Substitutions in a minibinder against a Bacillus 3D domain-containing protein

The target is a 3D domain-containing protein from Bacillus.

Target sequence: MKTGWVKDNDQWYYLDANNGGSMVTGWNRTDGKMNYFKDNGQWINTRELTVTATAYTNDPAENGYKPGQHVYTKMGDDLTANPNLKVIAVDPSVIPLGSKVYVEGYGIAEARDTGGAIKGNKIDVFIPSKQESSNWGRQTVKIYVLPKN

Starting binder sequence: MTLKEELVATFKALAQVMVEIRNLGEASEENSDAHRRLRRRVGELSGALGPDVVEDEEVAEALELFVEANRRNRERVARESQ

A model of the two together, with the target as the first chain:
């Protein structure tokens, strides 16, 4: 049984030796790099960036809103009503809004937000707990971005 | 300086950073770093002081400066997107 990387009709697939050679789909760490495989198993090359990542919460005061106001992303997600969303703020000229990403240390997320202070190779990860947001701090991490086309 | 006084000063500093970002039309590296550091400090201070600290008159006044500066920047961005 063939396992590992397999090329078929000019497309790459990965067969997991540790799961009976089954075809991998979704985000998968392969050969030390986070890779993405479509539902049909087709490998998609991701764009790897090194970014400075900070964290933010849905606290209105932290975001410049009045007490009791909900905090929304640029794309309209209600972070107050949906605190478990995995979203990041980005510079759209570097990472297009709507991009699906994997952020080392944070996990699978979507670029759905912006900020006046988020430019270049900088991102802000949403963490609704003040303690966990503070513990994240400011760190340099790798991010893997799925191409839009 | 007490924790409350520091929170007041932090909101005022955030308001000033937002004014600078609005005036430049974008964040510099320095303003971006200051903005993130000051917002994190708000979280730390409000956590230590408790959720009702924003009802204090001095804190509420300083927060309103930040809220207004943020609102003006959002309005500028919206106009530029049309």
């Amino acid at each position: 049984m063939k396992t590992g990387w397999v090329k078929d009709n000019d497309q790459w697939y990965y067969l997991d030796a540790n799961n009976g050679g089954s075809m991998v789909t979704g985000w998968n760490r392969t050969d030390g790099k986070m890779n993405y495989f479509k539902d049909n198993g087709q490998w998609i090359n991701t764009r790897e960036l090194t970014v400075t990542a900070t964290a933010y919460t849905n606290d209105p005061a932290e975001n410049g809103y009045k007490p009791g106001q909900h905090v929304y992303t640029k794309m309209g997600d209600d972070l107050t009503a949906n605190p478990n969303l995995k979203v990041i703020a980005v510079d759209p000229s570097v990472i297009p809004l709507g991009s699906k990403v994997y952020v080392e240390g944070y996990g699978i997320a979507e670029a759905r937000d912006t900020g006046g202070a988020i430019k270049g190779n900088k991102i802000d990860v949403f963490i609704p707990s003040k303690q966990e947001s503070s513990n994240w701090g400011r760190q340099t991490v790798k991010i893997y971005v799925l191409p839009k086309n | 300086m007490t924790l409350k006084e520091e929170l007041v000063a932090t909101f005022k500093a955030l308001a000033q950073v937002m004014v600078e970002i609005r005036n430049l039309g974008e964040a510099s590296e320095e303003n971006s770093d200051a903005h993130r550091r000051l917002r994190r400090r708000v979280g730390e201070l409000s956590g230590a002081l408790g959720p009702d600290v924003v009802e204090d008159e001095e804190v509420a006044e300083a927060l309103e400066l930040f809220v207004e500066a943020n609102r003006r920047n959002r309005e500028r961005v919206a106009r530029e997107s049309q």

All structures and changes in binding described here are computed predictions, not laboratory measurements.

With the starting design as the reference, what does R40S in binder helix 2 do?

Result: The mutant underperforms in silico. R40 rests against target G137, and with serine the model cannot place the binder reliably. Serine may be too short to reach that target loop.

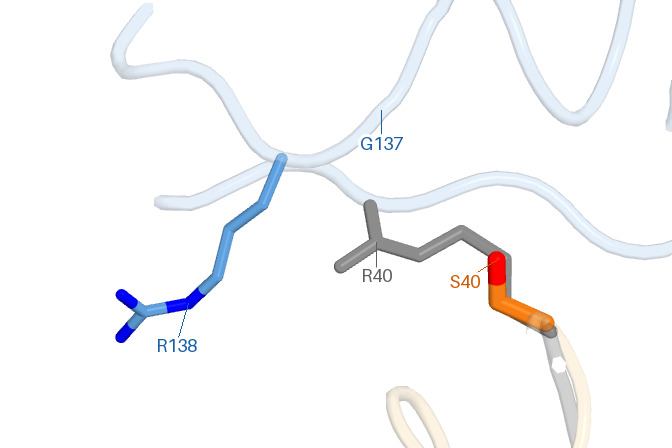
R40S beside target G137 and R138, with the old side chain in gray, the new one in orange and target residues in blue. Only one of the repeated predictions is pictured each time, with dashes for its possible hydrogen bonds; the discussion ignores those that don't recur across predictions.

How does L65R, in binder helix 4, compare with the reference?

Result: It is predicted to bind more weakly. L65 has no consistent contact with the target, so contacts do not explain why the mutant lacks a dependable pose. A charge here might disturb the binder's own packing.

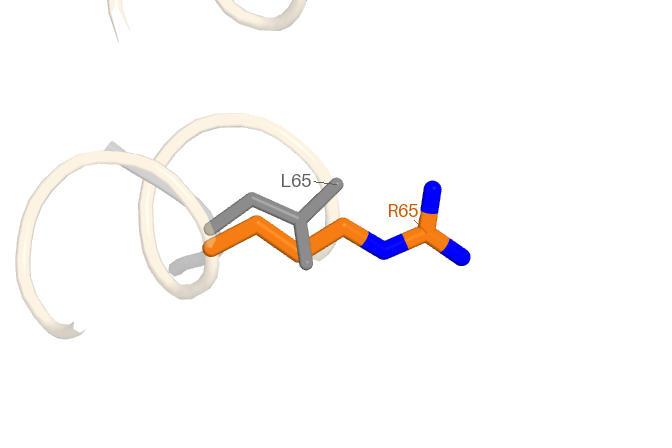
L65R, with no target residue near enough to be drawn.

What follows from R39L in binder helix 2?

Result: Binding is less likely, by the model. R39 hydrogen-bonds to target N63 and the backbone of E62, and forms a salt bridge with target D124. Leucine's side chain can do none of this, which probably explains the mutant's uncertain placement.

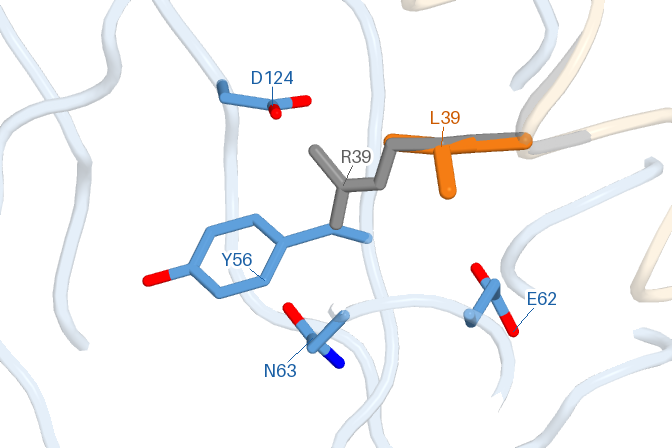
R39L with target Y56, E62, N63 and D124.

How does the charge reversal R74D, in binder helix 4, fare?

Result: The mutant is inferior by the score. R74 lies against target Y65, whereas aspartate yields no clear binding arrangement. Arginine's long chain and flat, positive tip plausibly suit an aromatic neighbor better than a short acid does.

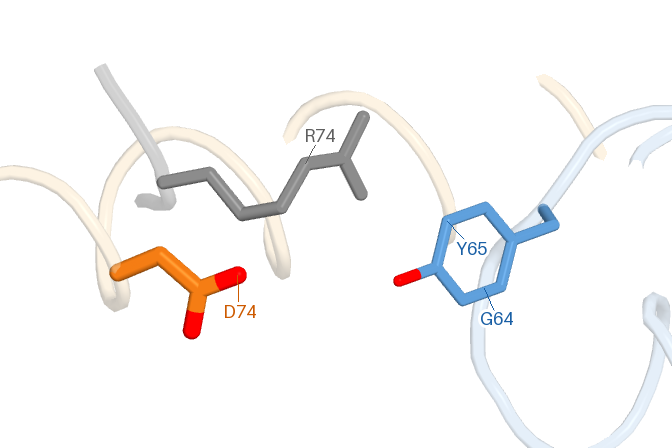
R74D with target G64 and Y65.

What is the effect of L63Y, also in helix 4?

Result: Weaker binding is predicted. L63 makes nonpolar contact with target A61 and P67, and the tyrosine mutant has no reliable pose. A rigid ring with a polar end may fit poorly against these small side chains.

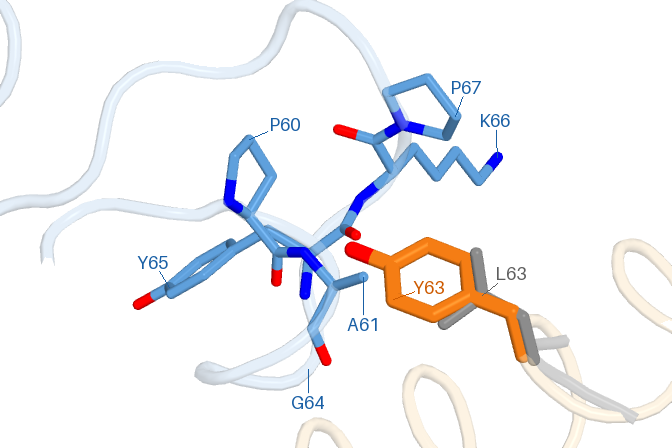
L63Y with target P60, A61, G64, Y65, K66 and P67.

Where does V67M, one turn along the same helix, rank?

Result: It underperforms the reference in silico. V67 sits against the target loop of G64, Y65 and K66. With methionine the docking becomes uncertain, suggesting that compact valine suits this surface better.

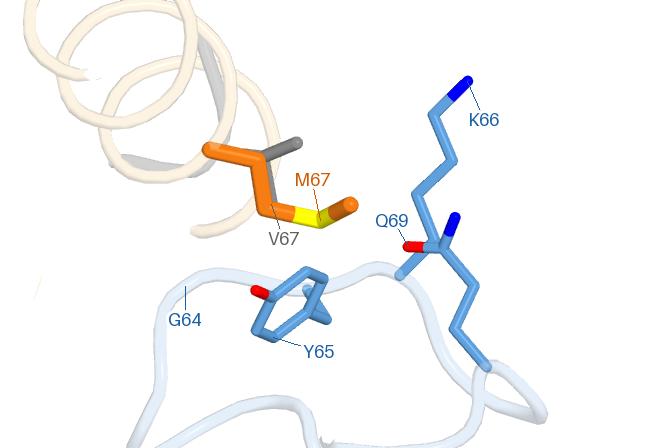
V67M with target G64, Y65, K66 and Q69.

What happens with E44F in binder helix 2?

Result: This mutant is less likely to bind, by the model. E44 only grazes target S134, and phenylalanine leaves the complex poorly defined. So faint an original contact does not explain the loss.

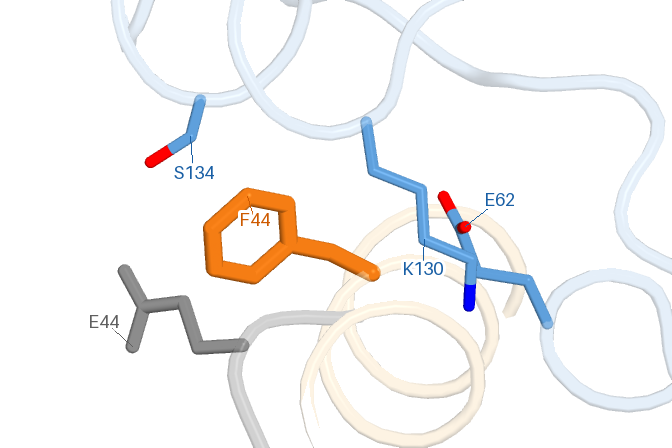
E44F with target E62, K130 and S134.

How does V42A, in the same helix, perform?

Result: By the score, it is inferior. V42 just brushes target A61 and E62, and the alanine mutant cannot be positioned with confidence. Valine may support local packing, though these light contacts offer little evidence.

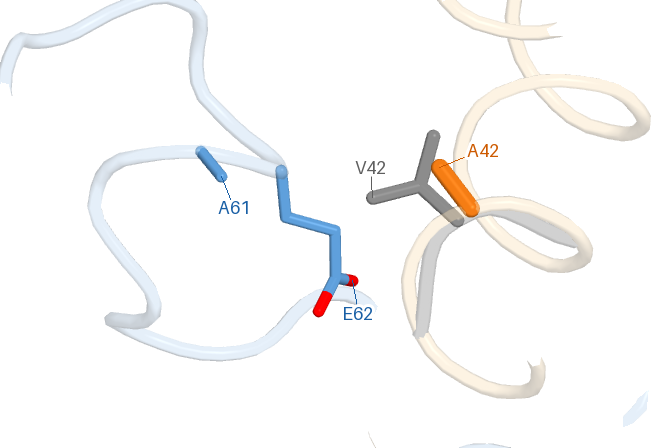
V42A with target A61 and E62.

What does S46L, further along helix 2, do?

Result: The mutant is predicted to bind more tightly. S46 hydrogen-bonds to target K130, while leucine instead leans on target A61. Binder F11 and L63 already meet that alanine, so leucine may extend a nonpolar cluster that is worth more than the hydrogen bond. S46L is carried forward in the new reference.

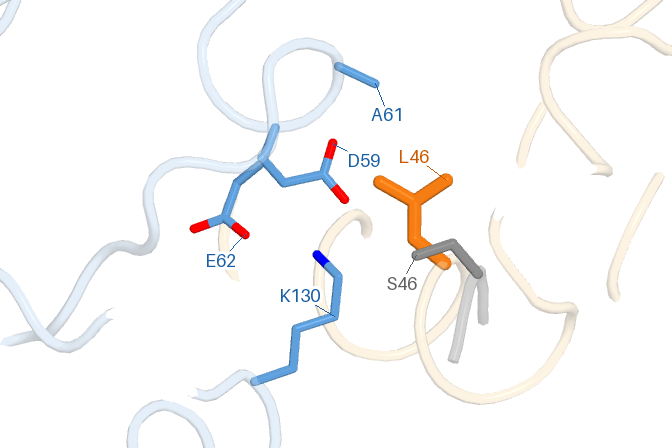
S46L with target D59, A61, E62 and K130.

On this background, how does E29M, early in binder helix 2, fare?

Result: It outperforms the reference in silico. E29's salt bridge with target K122 gives way to methionine packing against target K119. Binder S32 gains a hydrogen bond to the backbone of K119, and binder R36 gains one to target T52. Meanwhile, binder D33 loses its salt bridge with target R138, and R36 loses contact with target I118. Methionine may suit the hydrocarbon stem of lysine, but these shifts leave the cause uncertain. The reference now carries S46L and E29M.

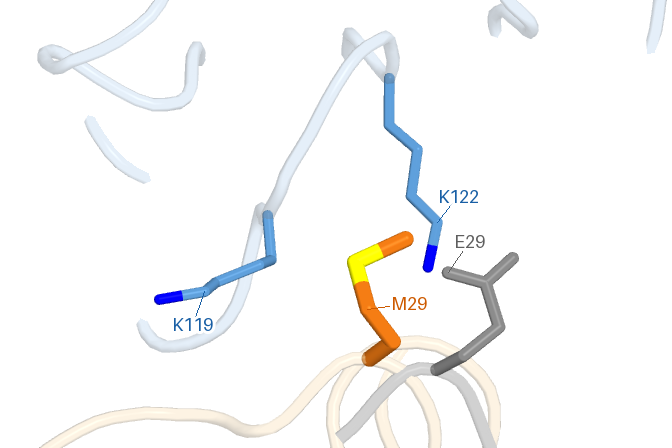
E29M with target K119 and K122.

What comes of the charge reversal R36D in binder helix 2?

Result: Tighter binding is predicted. R36 hydrogen-bonds to target T52 but presses against target K122, bringing like charges together. D36 rests on target T54 and forms salt bridges with target K122 and R138, so the gain probably comes from turning repulsion into attraction.

Elsewhere, binder I21 now meets target G116 and A117, and the backbone of binder S32 hydrogen-bonds to K122. The M29 packing and S32 hydrogen bond with target K119 disappear, as does binder D33's salt bridge with K122. R36D joins S46L and E29M in the reference.

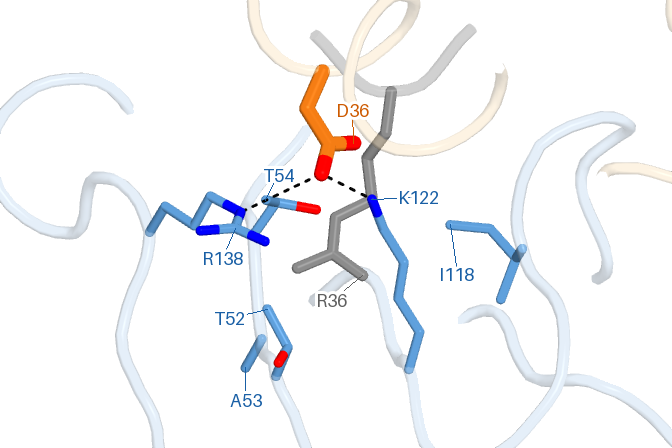
R36D with target T52, A53, T54, I118, K122 and R138.

How does H35L, at the neighboring binder position, compare?

Result: The mutant is far less likely to bind, by the model. H35 lies against target A117, and leucine gives no trustworthy pose. Histidine's flat shape or polarity may matter beside this loop, although the contact does not reveal which.

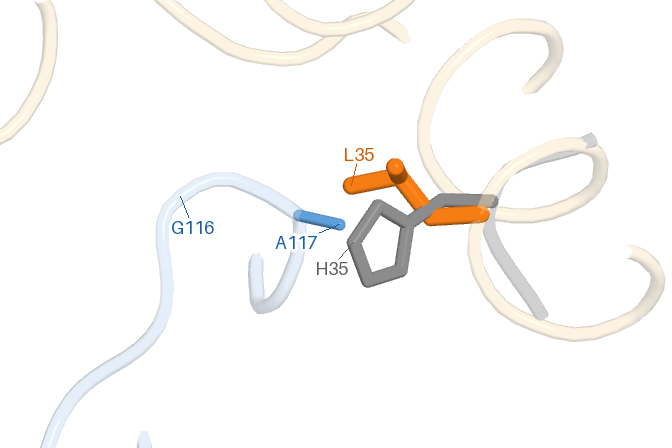
H35L with target G116 and A117.

What is the effect of N73S in binder helix 4?

Result: It is greatly inferior by the score. Asparagine and serine each only skim target G116, so direct contact does not explain the drop. The salt bridge from binder E26 to target K119 is lost, along with the hydrogen bond from binder S32's backbone to target K122. N73 may help hold that part of the interface in position.

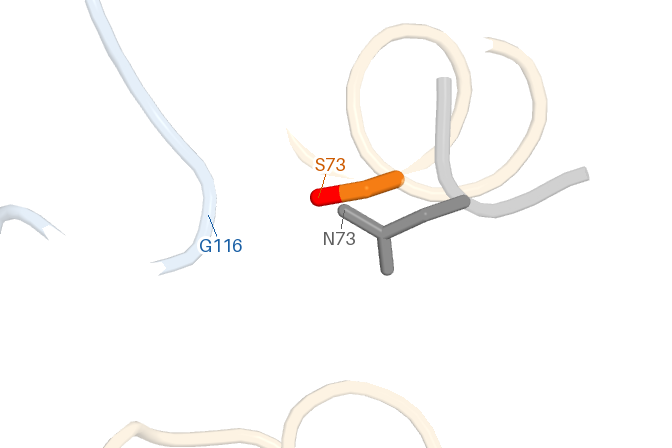
N73S with target G116.

Where does V67Y, in binder helix 4, rank?

Result: The mutant underperforms in silico. Tyrosine meets target G64, Y65 and K66 as valine does, but binder S32 loses its backbone hydrogen bond to target K122. The ring may shift how the binder sits.

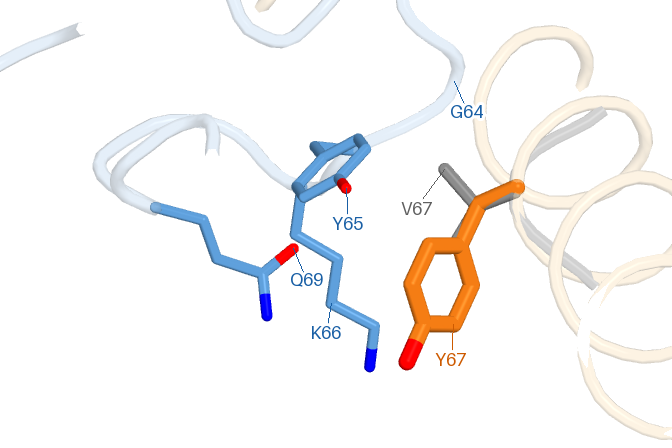
V67Y with target G64, Y65, K66 and Q69.

What does V67M do in the current reference?

Result: Much weaker binding is predicted. Methionine keeps valine's contacts with target G64, Y65 and K66, so the contacts do not account for the decline. The direction agrees with that of the same substitution in the starting design.

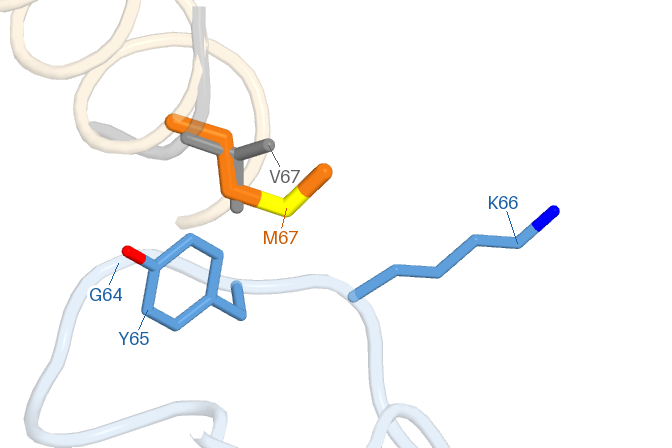
V67M with target G64, Y65 and K66.

How does L63V, in the same helix, perform?

Result: It is inferior to the reference by the score. Leucine reaches target A61 and P67, while valine merely brushes target Y65. Binder V42 also loses contact with target E62, and binder N70 loses its hydrogen bond to the backbone of target N63. Taken with L63Y, this suggests that the site favors leucine's particular reach and shape.

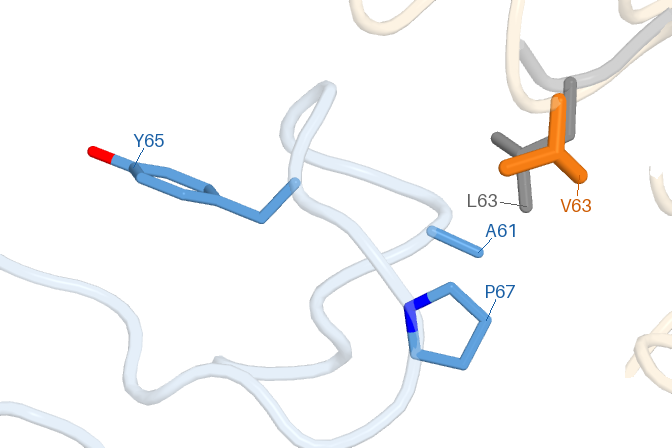
L63V with target A61, Y65 and P67.

What happens when R39L is made in helix 2 of the current reference?

Result: The mutant underperforms by a wide margin in silico. Here R39 hydrogen-bonds to target T54 and the backbone of A55, and still pairs with target D124. Leucine again leaves the binder without a dependable pose. The salt bridge appears in both backgrounds, suggesting that it anchors the interface.

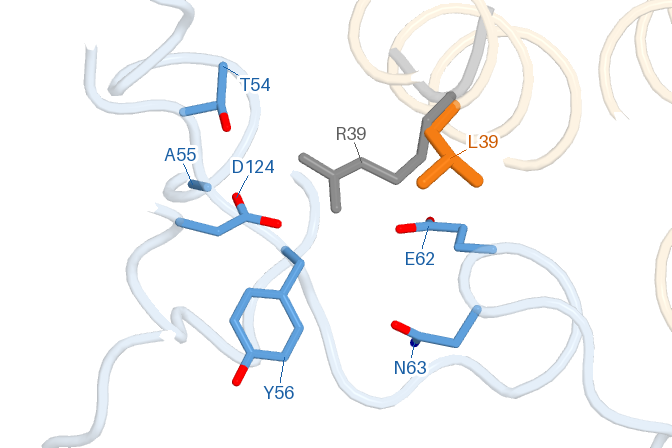
R39L with target T54, A55, Y56, E62, N63 and D124.

How does E26Q, in the loop between binder helices 1 and 2, fare?

Result: Predicted binding is about unchanged. Both side chains lie against target K119, and glutamine replaces the salt bridge with a hydrogen bond. A neutral polar partner seems sufficient here. The reference keeps E26.

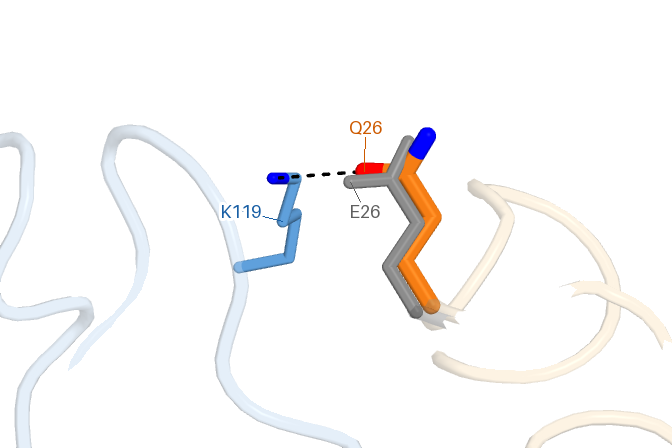
E26Q with target K119.

What follows from V67L in binder helix 4?

Result: By the model, binding is much less likely. Valine's fit against target G64, Y65 and K66 gives way to an uncertain placement. Leucine, methionine and tyrosine are all longer than valine and lack its branch next to the backbone, so a short, branched shape may be preferred. Size alone is not the explanation, since tyrosine costs the least on this background.

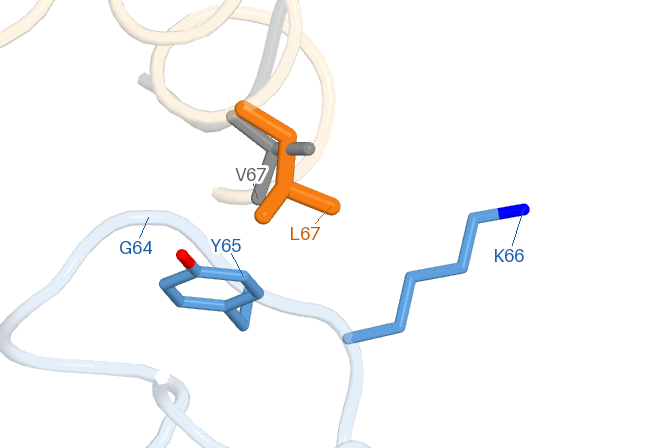
V67L with target G64, Y65 and K66.

The best design overall carries E29M, R36D and S46L. It far outperforms the starting design in silico, and its interface is predicted with confidence.

Final binder sequence: MTLKEELVATFKALAQVMVEIRNLGEASMENSDAHDRLRRRVGELLGALGPDVVEDEEVAEALELFVEANRRNRERVARESQ

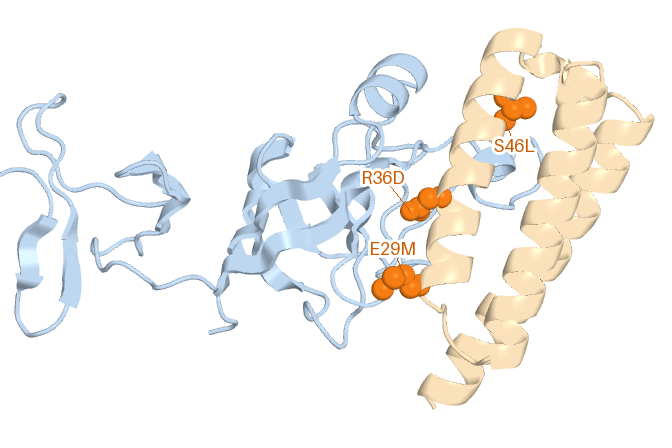
The final complex, with the target in pale blue, the binder in pale orange and side chains that differ from the start as orange spheres.

The predictions favor a binder whose helix 2 complements the target's charges: arginine at 39 for target D124, and aspartate at 36 for target K122 and R138, with binder D33 also pairing with R138. Around target G116 and A117, the modelled interface uses binder I21, A27, S32 and H35. Either glutamate or glutamine at binder position 26 serves target K119. Leucine at 46 and methionine at 29 each help when introduced, though neither is among the final design's main contacts.

Along the target stretch from A61 to P67, the predictions favor closely fitted nonpolar side chains, especially leucine at binder position 63 and valine at 67. Binder F11, V42, V54, F66 and N70 add contacts there, and binder R74 lies against target Y65. On the binder, the predictions argue against arginine at 36, leucine at 35 or 39, longer side chains at 67, and tyrosine or valine at 63. They also favor keeping R40, V42, E44, L65, N73 and R74 over the replacements tried, even where direct contact with the target is faint or absent.